Fitting a nanobody to the helical face of a DUF4258 protein

One leucine stands out on this target, a DUF4258 domain-containing protein from Planctomycetota. It projects from a helix between two glycines, each a turn away, which leave open patches of surface on either side. The binder is a nanobody, and each round edits the best design so far, called the baseline. All structures and binding effects described here come from prediction, and none has been measured.

Target sequence: MATRDEVVGFLSLFKGCLMLERYDVRDREKNRQALIDLDIAPQERREVLLGLEPEDYVAGPKPDDTDHTKDVWEFGTSLEGTEVYVKLRVVKDPNKSTVYRALVWSFHPAEYPMDYPLRGGGS

Starting nanobody: QVQLVETGGGLVQAGGSLRLSCAASGRTFSFFDMAWFRQAPGTEREFVALIDPFDVTNYADSVKGRFVISRDNDKNMAYLQMNSLKSEDTAIYYCGATYFLLGKILRKPSDYKYWGQGTQVTVSS

The two are predicted to dock like this:
Amino acid sequence: MATRDEVVGFLSLFKGCLMLERYDVRDREKNRQALIDLDIAPQERREVLLGLEPEDYVAGPKPDDTDHTKDVWEFGTSLEGTEVYVKLRVVKDPNKSTVYRALVWSFHPAEYPMDYPLRGGGS
Amino acid sequence: QVQLVETGGGLVQAGGSLRLSCAASGRTFSFFDMAWFRQAPGTEREFVALIDPFDVTNYADSVKGRFVISRDNDKNMAYLQMNSLKSEDTAIYYCGATYFLLGKILRKPSDYKYWGQGTQVTVSS
């Protein structure tokens, strides 16, 4: 489980990647279907991601369920009453350490309830 | 949780060069702004240089063109190359680290959460 400061640091780096247009959304059916189910365009997804706060943190860094060599960060947010599950990575370009990319591993309606360990720690 | 250790200080003649190194522990180095500050006796810590996770740098006016900050994320290291040293550069140099904040330039000592113990740089004439 990450500290609040670690979550702030991760989100700042992730959002930096989004602002520089250095990001990809993993090409998978659940991510594609989510835009339809949530009735949003890809640009709206970007704005939702830019709006993530430390209180939206769920878990991580932790090994991804499908590739245990890759750490993921999990968040949840609310979009018009629907809880949305978000799974993110920030990776370095293997050729140059100064190029970071954000990877949106999952962005879709939550399939299970999520816990938000940083909520209730206002301020 | 995060430890910072400075090395590379010493005695050098005016006009000379030194390279300071800062080794960081932990898994979050790539998230940090890394900075150097310095403190002469009877003064407050003064900003010298910073480098963010995207290699964007910022320098105090007094060192621009003489000092170069860099980082190596694979080794968890930050560096300060100090050239054309002057007697007024004499100070304890501290490495600082804090989490990067998008859109912020973190130049104050109070911005930094983690600190090393410092390394003495003495410039003789």

Numbering runs sequentially along each chain, not by an antibody scheme. The leucine is the target's L13, flanked by G9 and G16. At the start, the binder's F31, P53 and F54 gather around it, while CDR3 lies along the same helix from D5 to G16. Nearby, the binder's framework meets the target's strand residues K92 and Y100.

Round 1 combines S30F in CDR1, P53V in CDR2 and Y99T in CDR3, and scores far below the starting design. Originally, S30 rests on the target's Y100, P53 on L13, and Y99 on D5, E6 and G9. The variant cannot be placed reliably on the target, so there are no new contacts to compare and no single edit to blame.

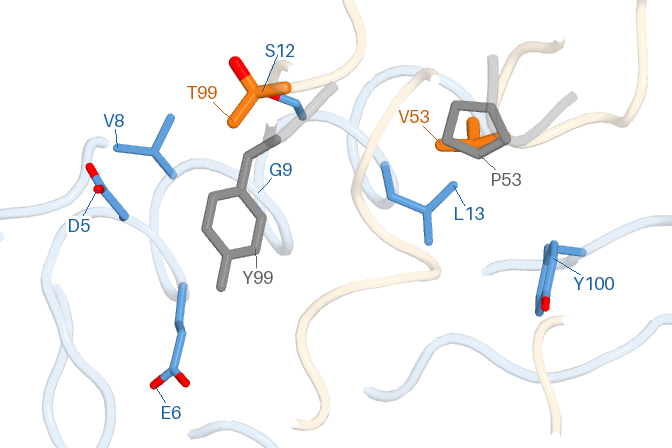
Y99T and P53V near target D5, E6, G9, L13 and Y100, with old side chains gray, new ones orange and target residues blue. The close-ups each come from a single predicted structure, whose polar contacts are dashed; some don't hold up in repeat predictions, and the text doesn't count them.

Round 2 makes F31H, D55G and L102E, one edit in each CDR, and predicted affinity decreases sharply. In the baseline, F31 sits against the target's G9, F10, L13 and W73, D55 against T98, and L102 against K15 and G16. Making two hydrophobic contacts more polar could be costly, but the variant has no dependable docked structure in which to check that idea.

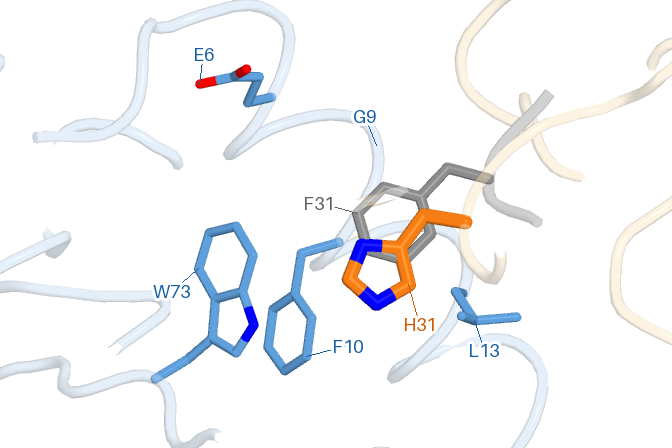
F31H with target E6, G9, F10, L13 and W73.

Round 3 tries S30D alone, which is predicted to be highly advantageous. The aspartate keeps the serine's contact with the target's Y100 and adds a salt bridge to K92. The binder's framework also engages more closely: R71 settles against the target's T98, and N73 forms backbone hydrogen bonds with K92 and S97. A short acidic side chain beside a lysine plausibly secures this whole edge of the interface. S30D enters the baseline.

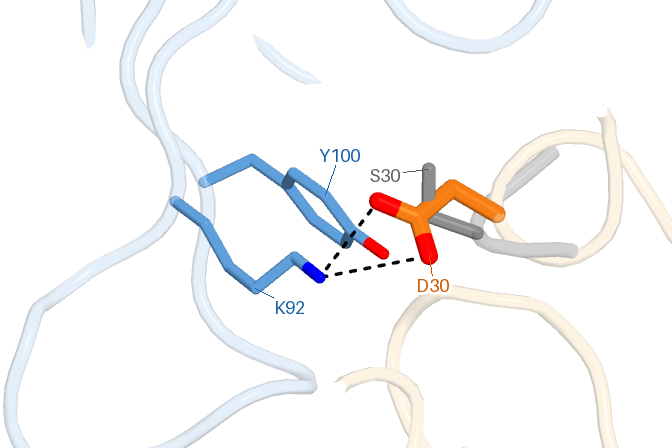
S30D with target K92 and Y100.

Round 4 pairs F31L in CDR1 with L101I and L106R in CDR3, and the set is predicted to be tolerated, scoring about level with the baseline. L31 only grazes the target's G9, F10 and L13, where phenylalanine sat snugly. I101 gains a firmer contact with V8, and position 106 makes no lasting contact as either residue. Meanwhile, the binder's F100 reaches the target's L13, and L102 adds a backbone hydrogen bond to S12 and a contact with M19. Gains and losses may cancel, and the edits are not kept.

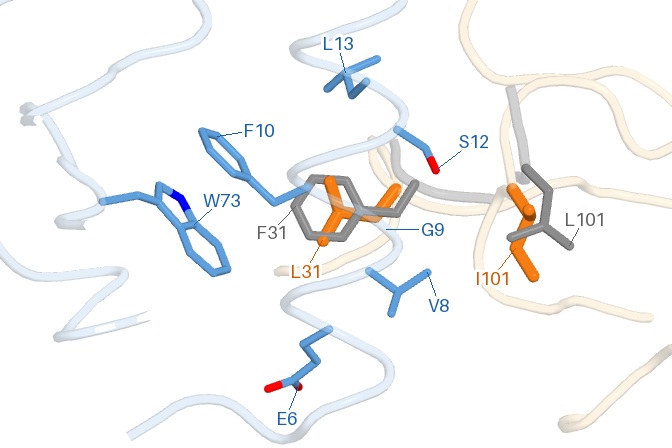
F31L and L101I with target V8, G9, F10, S12, L13 and W73.

In round 5, the CDR2 edit F54S greatly underperforms in silico. The phenylalanine covers the target's L13, G16, C17, L20 and Y100, a largely nonpolar patch with room for a ring above the glycine. Serine merely brushes L13, T98 and Y100, and the binder's P53 slips off L13 too. A new hydrogen bond from the binder's D55 to T98 is apparently little compensation for uncovering that patch.

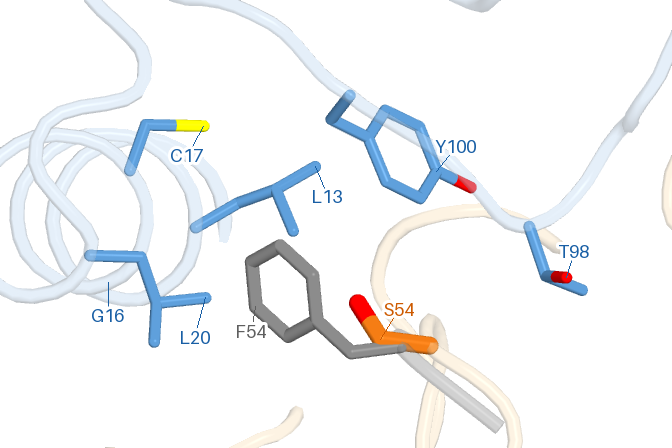
F54S with target L13, G16, C17, L20, T98 and Y100.

Round 6 takes D55G by itself, and predicted affinity increases. The aspartate in CDR2 lies against the target's T98, whereas glycine hardly reaches it, so added contact does not explain the gain. Glycine may let the loop turn more comfortably, or removing the charge may lower the cost of shedding water. The baseline now carries S30D and D55G. The result also suggests that round 2's trouble came from its other edits, though the background there was different.

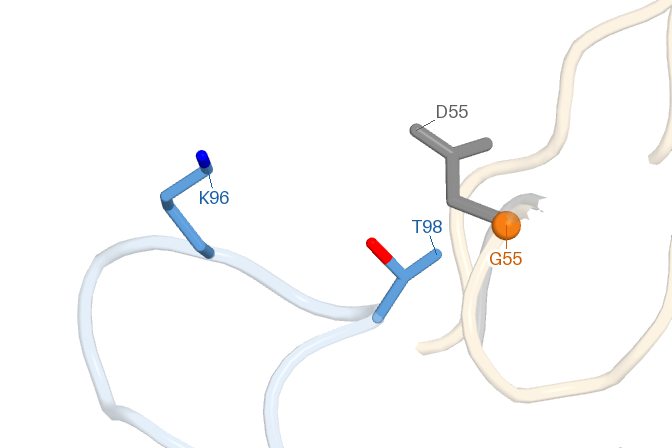
D55G with target K96 and T98.

Round 7 brings together F31L and F32L in CDR1 and L101I in CDR3, and scores above the baseline. This time L31 fits against the target's G9, F10, L13 and W73, just as phenylalanine did. Position 32 stays out of regular contact, and position 101 only skims V8 and S12 before and after. The binder's F100 gains L13 as P53 loses its hold there, and L102 draws against S12 with a backbone hydrogen bond.

All three edits are carried forward. It is tempting to credit F32L, since the other two appeared in round 4 without a net gain. But that variant also had L106R and lacked D55G, so the benefit can only be assigned to the group.

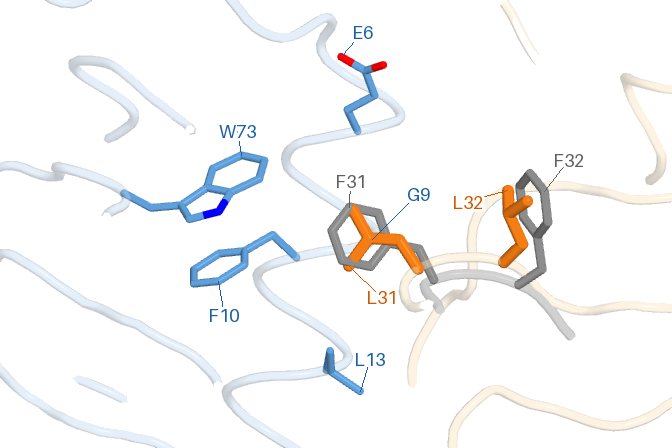
F31L and F32L with target E6, G9, F10, L13 and W73.

Round 8 tests P53R in CDR2, which is predicted to be severely damaging. By now the proline makes only glancing contact with the target's L13, T98 and Y100, and the arginine variant yields no trustworthy complex. A long, charged side chain may find no room here, or the loop may rely on proline's restricted backbone to present F54 next door.

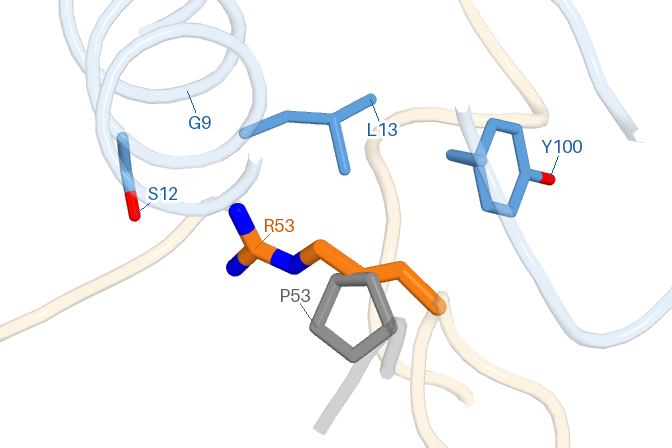
P53R with target G9, S12, L13 and Y100.

With L102D in round 9, predicted affinity decreases steeply. The CDR3 leucine lies across the target's S12, K15 and G16. Aspartate keeps the S12 contact and its backbone hydrogen bond but loses K15 and G16, and no salt bridge to the lysine appears. The likely lesson is that K15 serves here as a nonpolar surface, through its hydrocarbon stem. That would also fit the poor showing of the variant containing L102E in round 2.

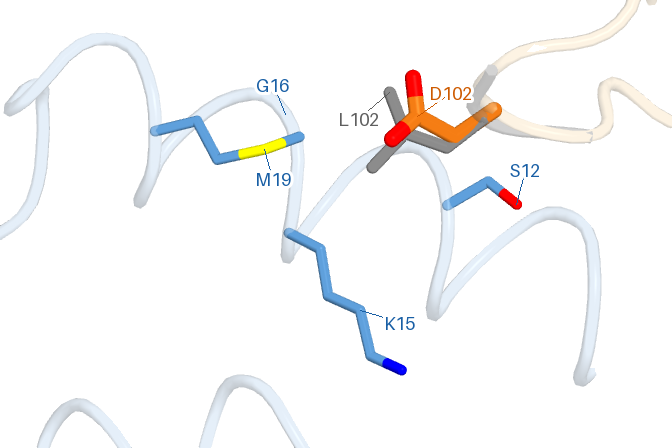
L102D with target S12, K15, G16 and M19.

Round 10 edits all three CDRs with T28S, F54H and Y99A, and the variant scores far below the baseline. Beforehand, T28 touches the target's E6, F54 covers the patch around G16, and Y99 lies on D5 and E6 with a hydrogen bond to the latter. Afterwards, no convincing binding arrangement emerges. Each edit trims a contacting side chain or makes it more polar, and their effects cannot be separated.

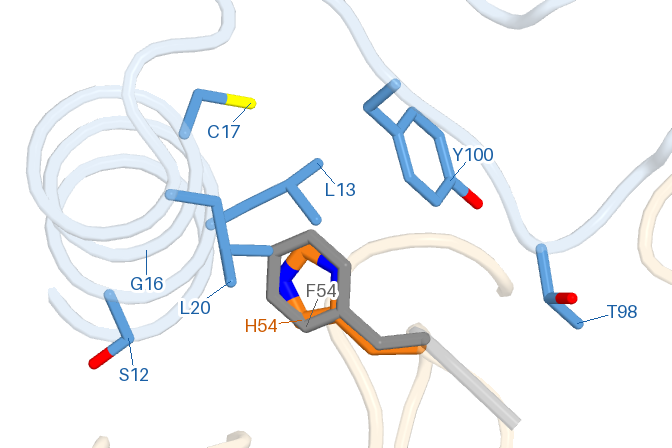
F54H with target L13, G16, C17, L20, T98 and Y100.

Round 11 puts in P53L, an edit predicted to be very harmful. Leucine might seem a natural way to firm up the proline's faint contact with the target's L13 and Y100, yet the model finds no reliable fit. Since leucine is uncharged, charge alone is unlikely to account for the earlier arginine result.

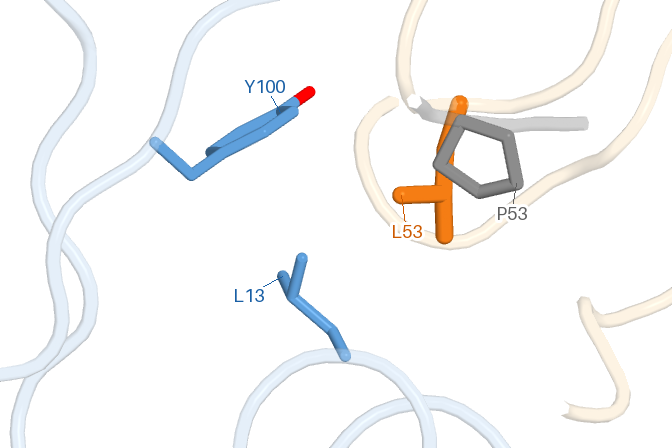
P53L with target L13 and Y100.

In round 12, P53Y also underperforms in silico by a wide margin. The proline's light contacts again give way to a complex too uncertain to interpret. Charged, aliphatic and aromatic replacements have now fared alike, and valine was part of round 1's poor result. The common thread is probably tight space, a need for proline's backbone shape, or both.

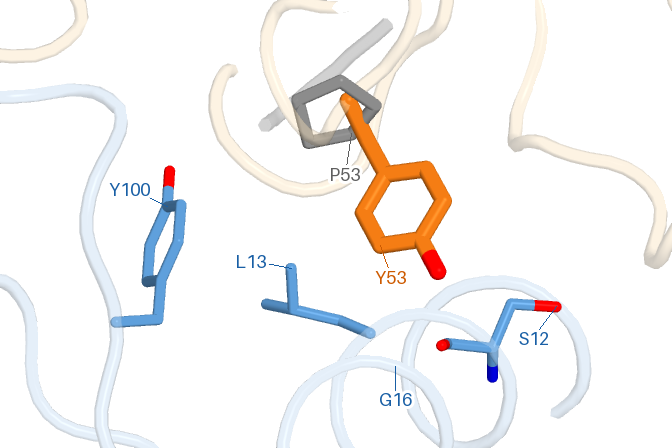
P53Y laid onto the earlier design's pose, with target S12, L13, G16 and Y100.

Round 13 enlarges the CDR2 ring with F54W and scores below the baseline, though less drastically than serine did. Tryptophan keeps the target's L13, G16 and Y100 but gives up C17 and L20. The binder's P53 gains a backbone hydrogen bond to the target's Y100, while D30 loses its own hydrogen bond to that tyrosine, N73 stops resting on K92, and F100 leaves L13. The bigger ring seems to sit differently and disturb contacts across the interface.

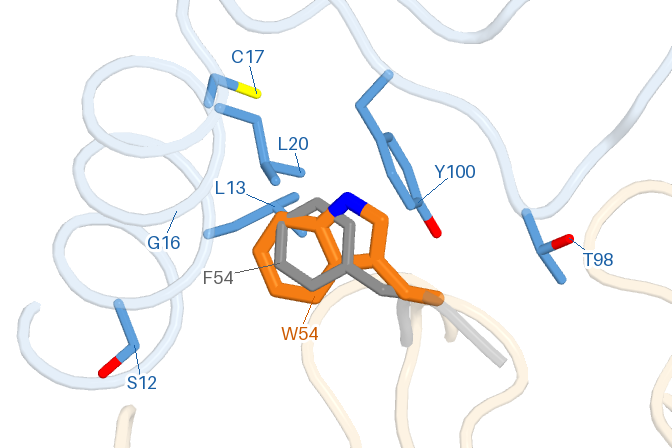
F54W with target L13, G16, C17, L20, T98 and Y100.

Round 14's edit, L31P in CDR1, is predicted to be strongly damaging. Of the leucine's partners on the target, G9, F10, L13 and W73, proline retains only G9. CDR3 loosens too, with the binder's F100 losing L13 and L102 losing G16. Proline is probably too short to fill this hydrophobic recess, and it may bend the loop as well.

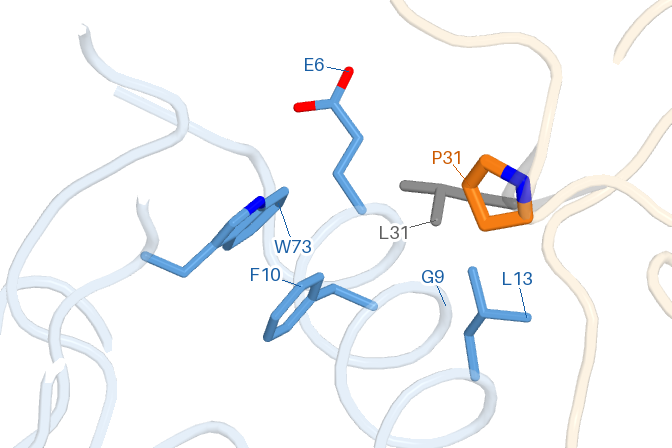
L31P with target E6, G9, F10, L13 and W73.

Round 15 combines F54L in CDR2 with I101Y and K113H in CDR3, and predicted affinity decreases. L54 still covers the target's L13, G16, C17 and L20 and gains a backbone hydrogen bond to R22, but loses Y100. The binder's Y101 settles on V8, while H113 gives up the lysine's salt bridge to D5. Elsewhere, the binder's D30 loses its salt bridge to K92, and R71 lifts off T98. The missing charge pairs are plausible causes, but this round cannot show how leucine alone would fare at position 54.

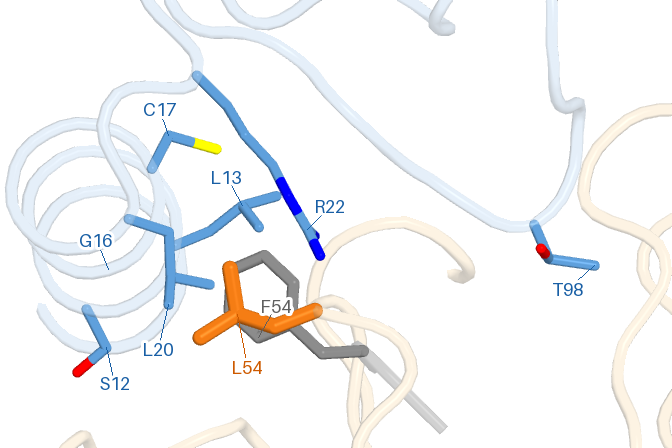
F54L with target L13, G16, C17, L20, R22 and T98.

Round 16 tries F54N, which scores far below the baseline. Like serine, asparagine leaves the target's G16, C17 and L20 uncovered and only just reaches L13, T98 and Y100. The binder's N73 also stops resting on K92. A small polar side chain appears unable to replace the ring's broad hydrophobic contact.

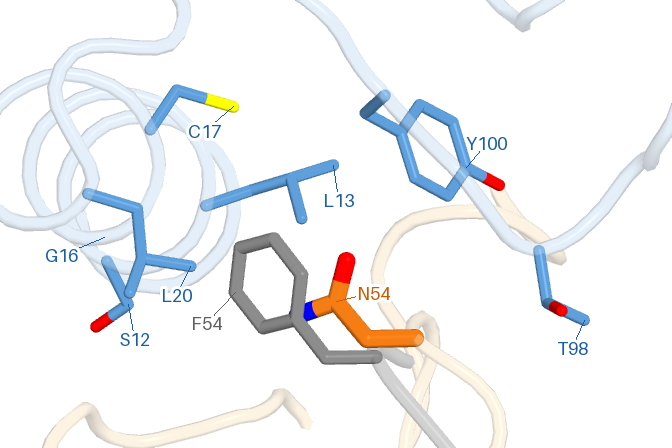
F54N with target L13, G16, C17, L20, T98 and Y100.

The best design overall is the one from round 7, carrying S30D, F31L, F32L, D55G and L101I. It scores far above the starting nanobody, and its interface is predicted with confidence.

Final nanobody: QVQLVETGGGLVQAGGSLRLSCAASGRTFDLLDMAWFRQAPGTEREFVALIDPFGVTNYADSVKGRFVISRDNDKNMAYLQMNSLKSEDTAIYYCGATYFILGKILRKPSDYKYWGQGTQVTVSS

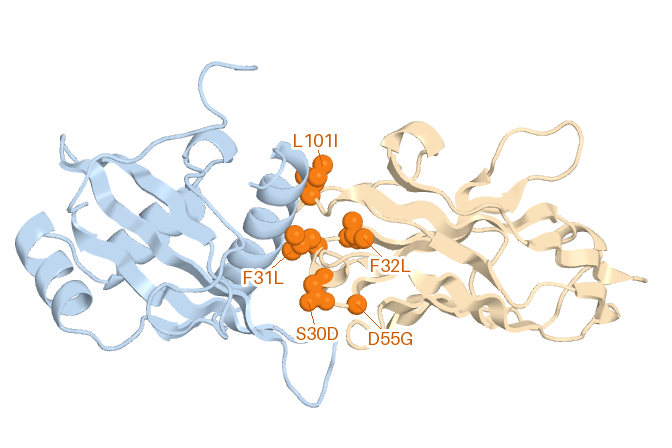
The whole final complex, with the target pale blue, the binder pale orange and side chains that differ from the start as orange spheres.

The predictions favor a binder that surrounds the target's L13 with well-fitted hydrophobic side chains. Phenylalanine is the best residue tried at binder position 54, spanning L13, G16, C17, L20 and Y100. Leucine or phenylalanine at 31 fills the recess by G9, F10 and W73, and leucine at 102 covers the stem of K15 and G16. In CDR2, the preference is for proline at 53 and glycine at 55, although neither makes much contact.

Around that core, the predictions favor aspartate at binder position 30, paired with the target's K92. The best design also keeps the binder's R71, N73 and D74 along the target's K92, S97 and T98, its Y99 and K113 by the acidic D5 and E6, and CDR3 backbone hydrogen bonds to S12, though none of these is tested in isolation. The edits predicted to be worth avoiding are small polar residues or tryptophan at 54, bulkier replacements for proline at 53, proline at 31, and an acid at 102, even with a target lysine close by.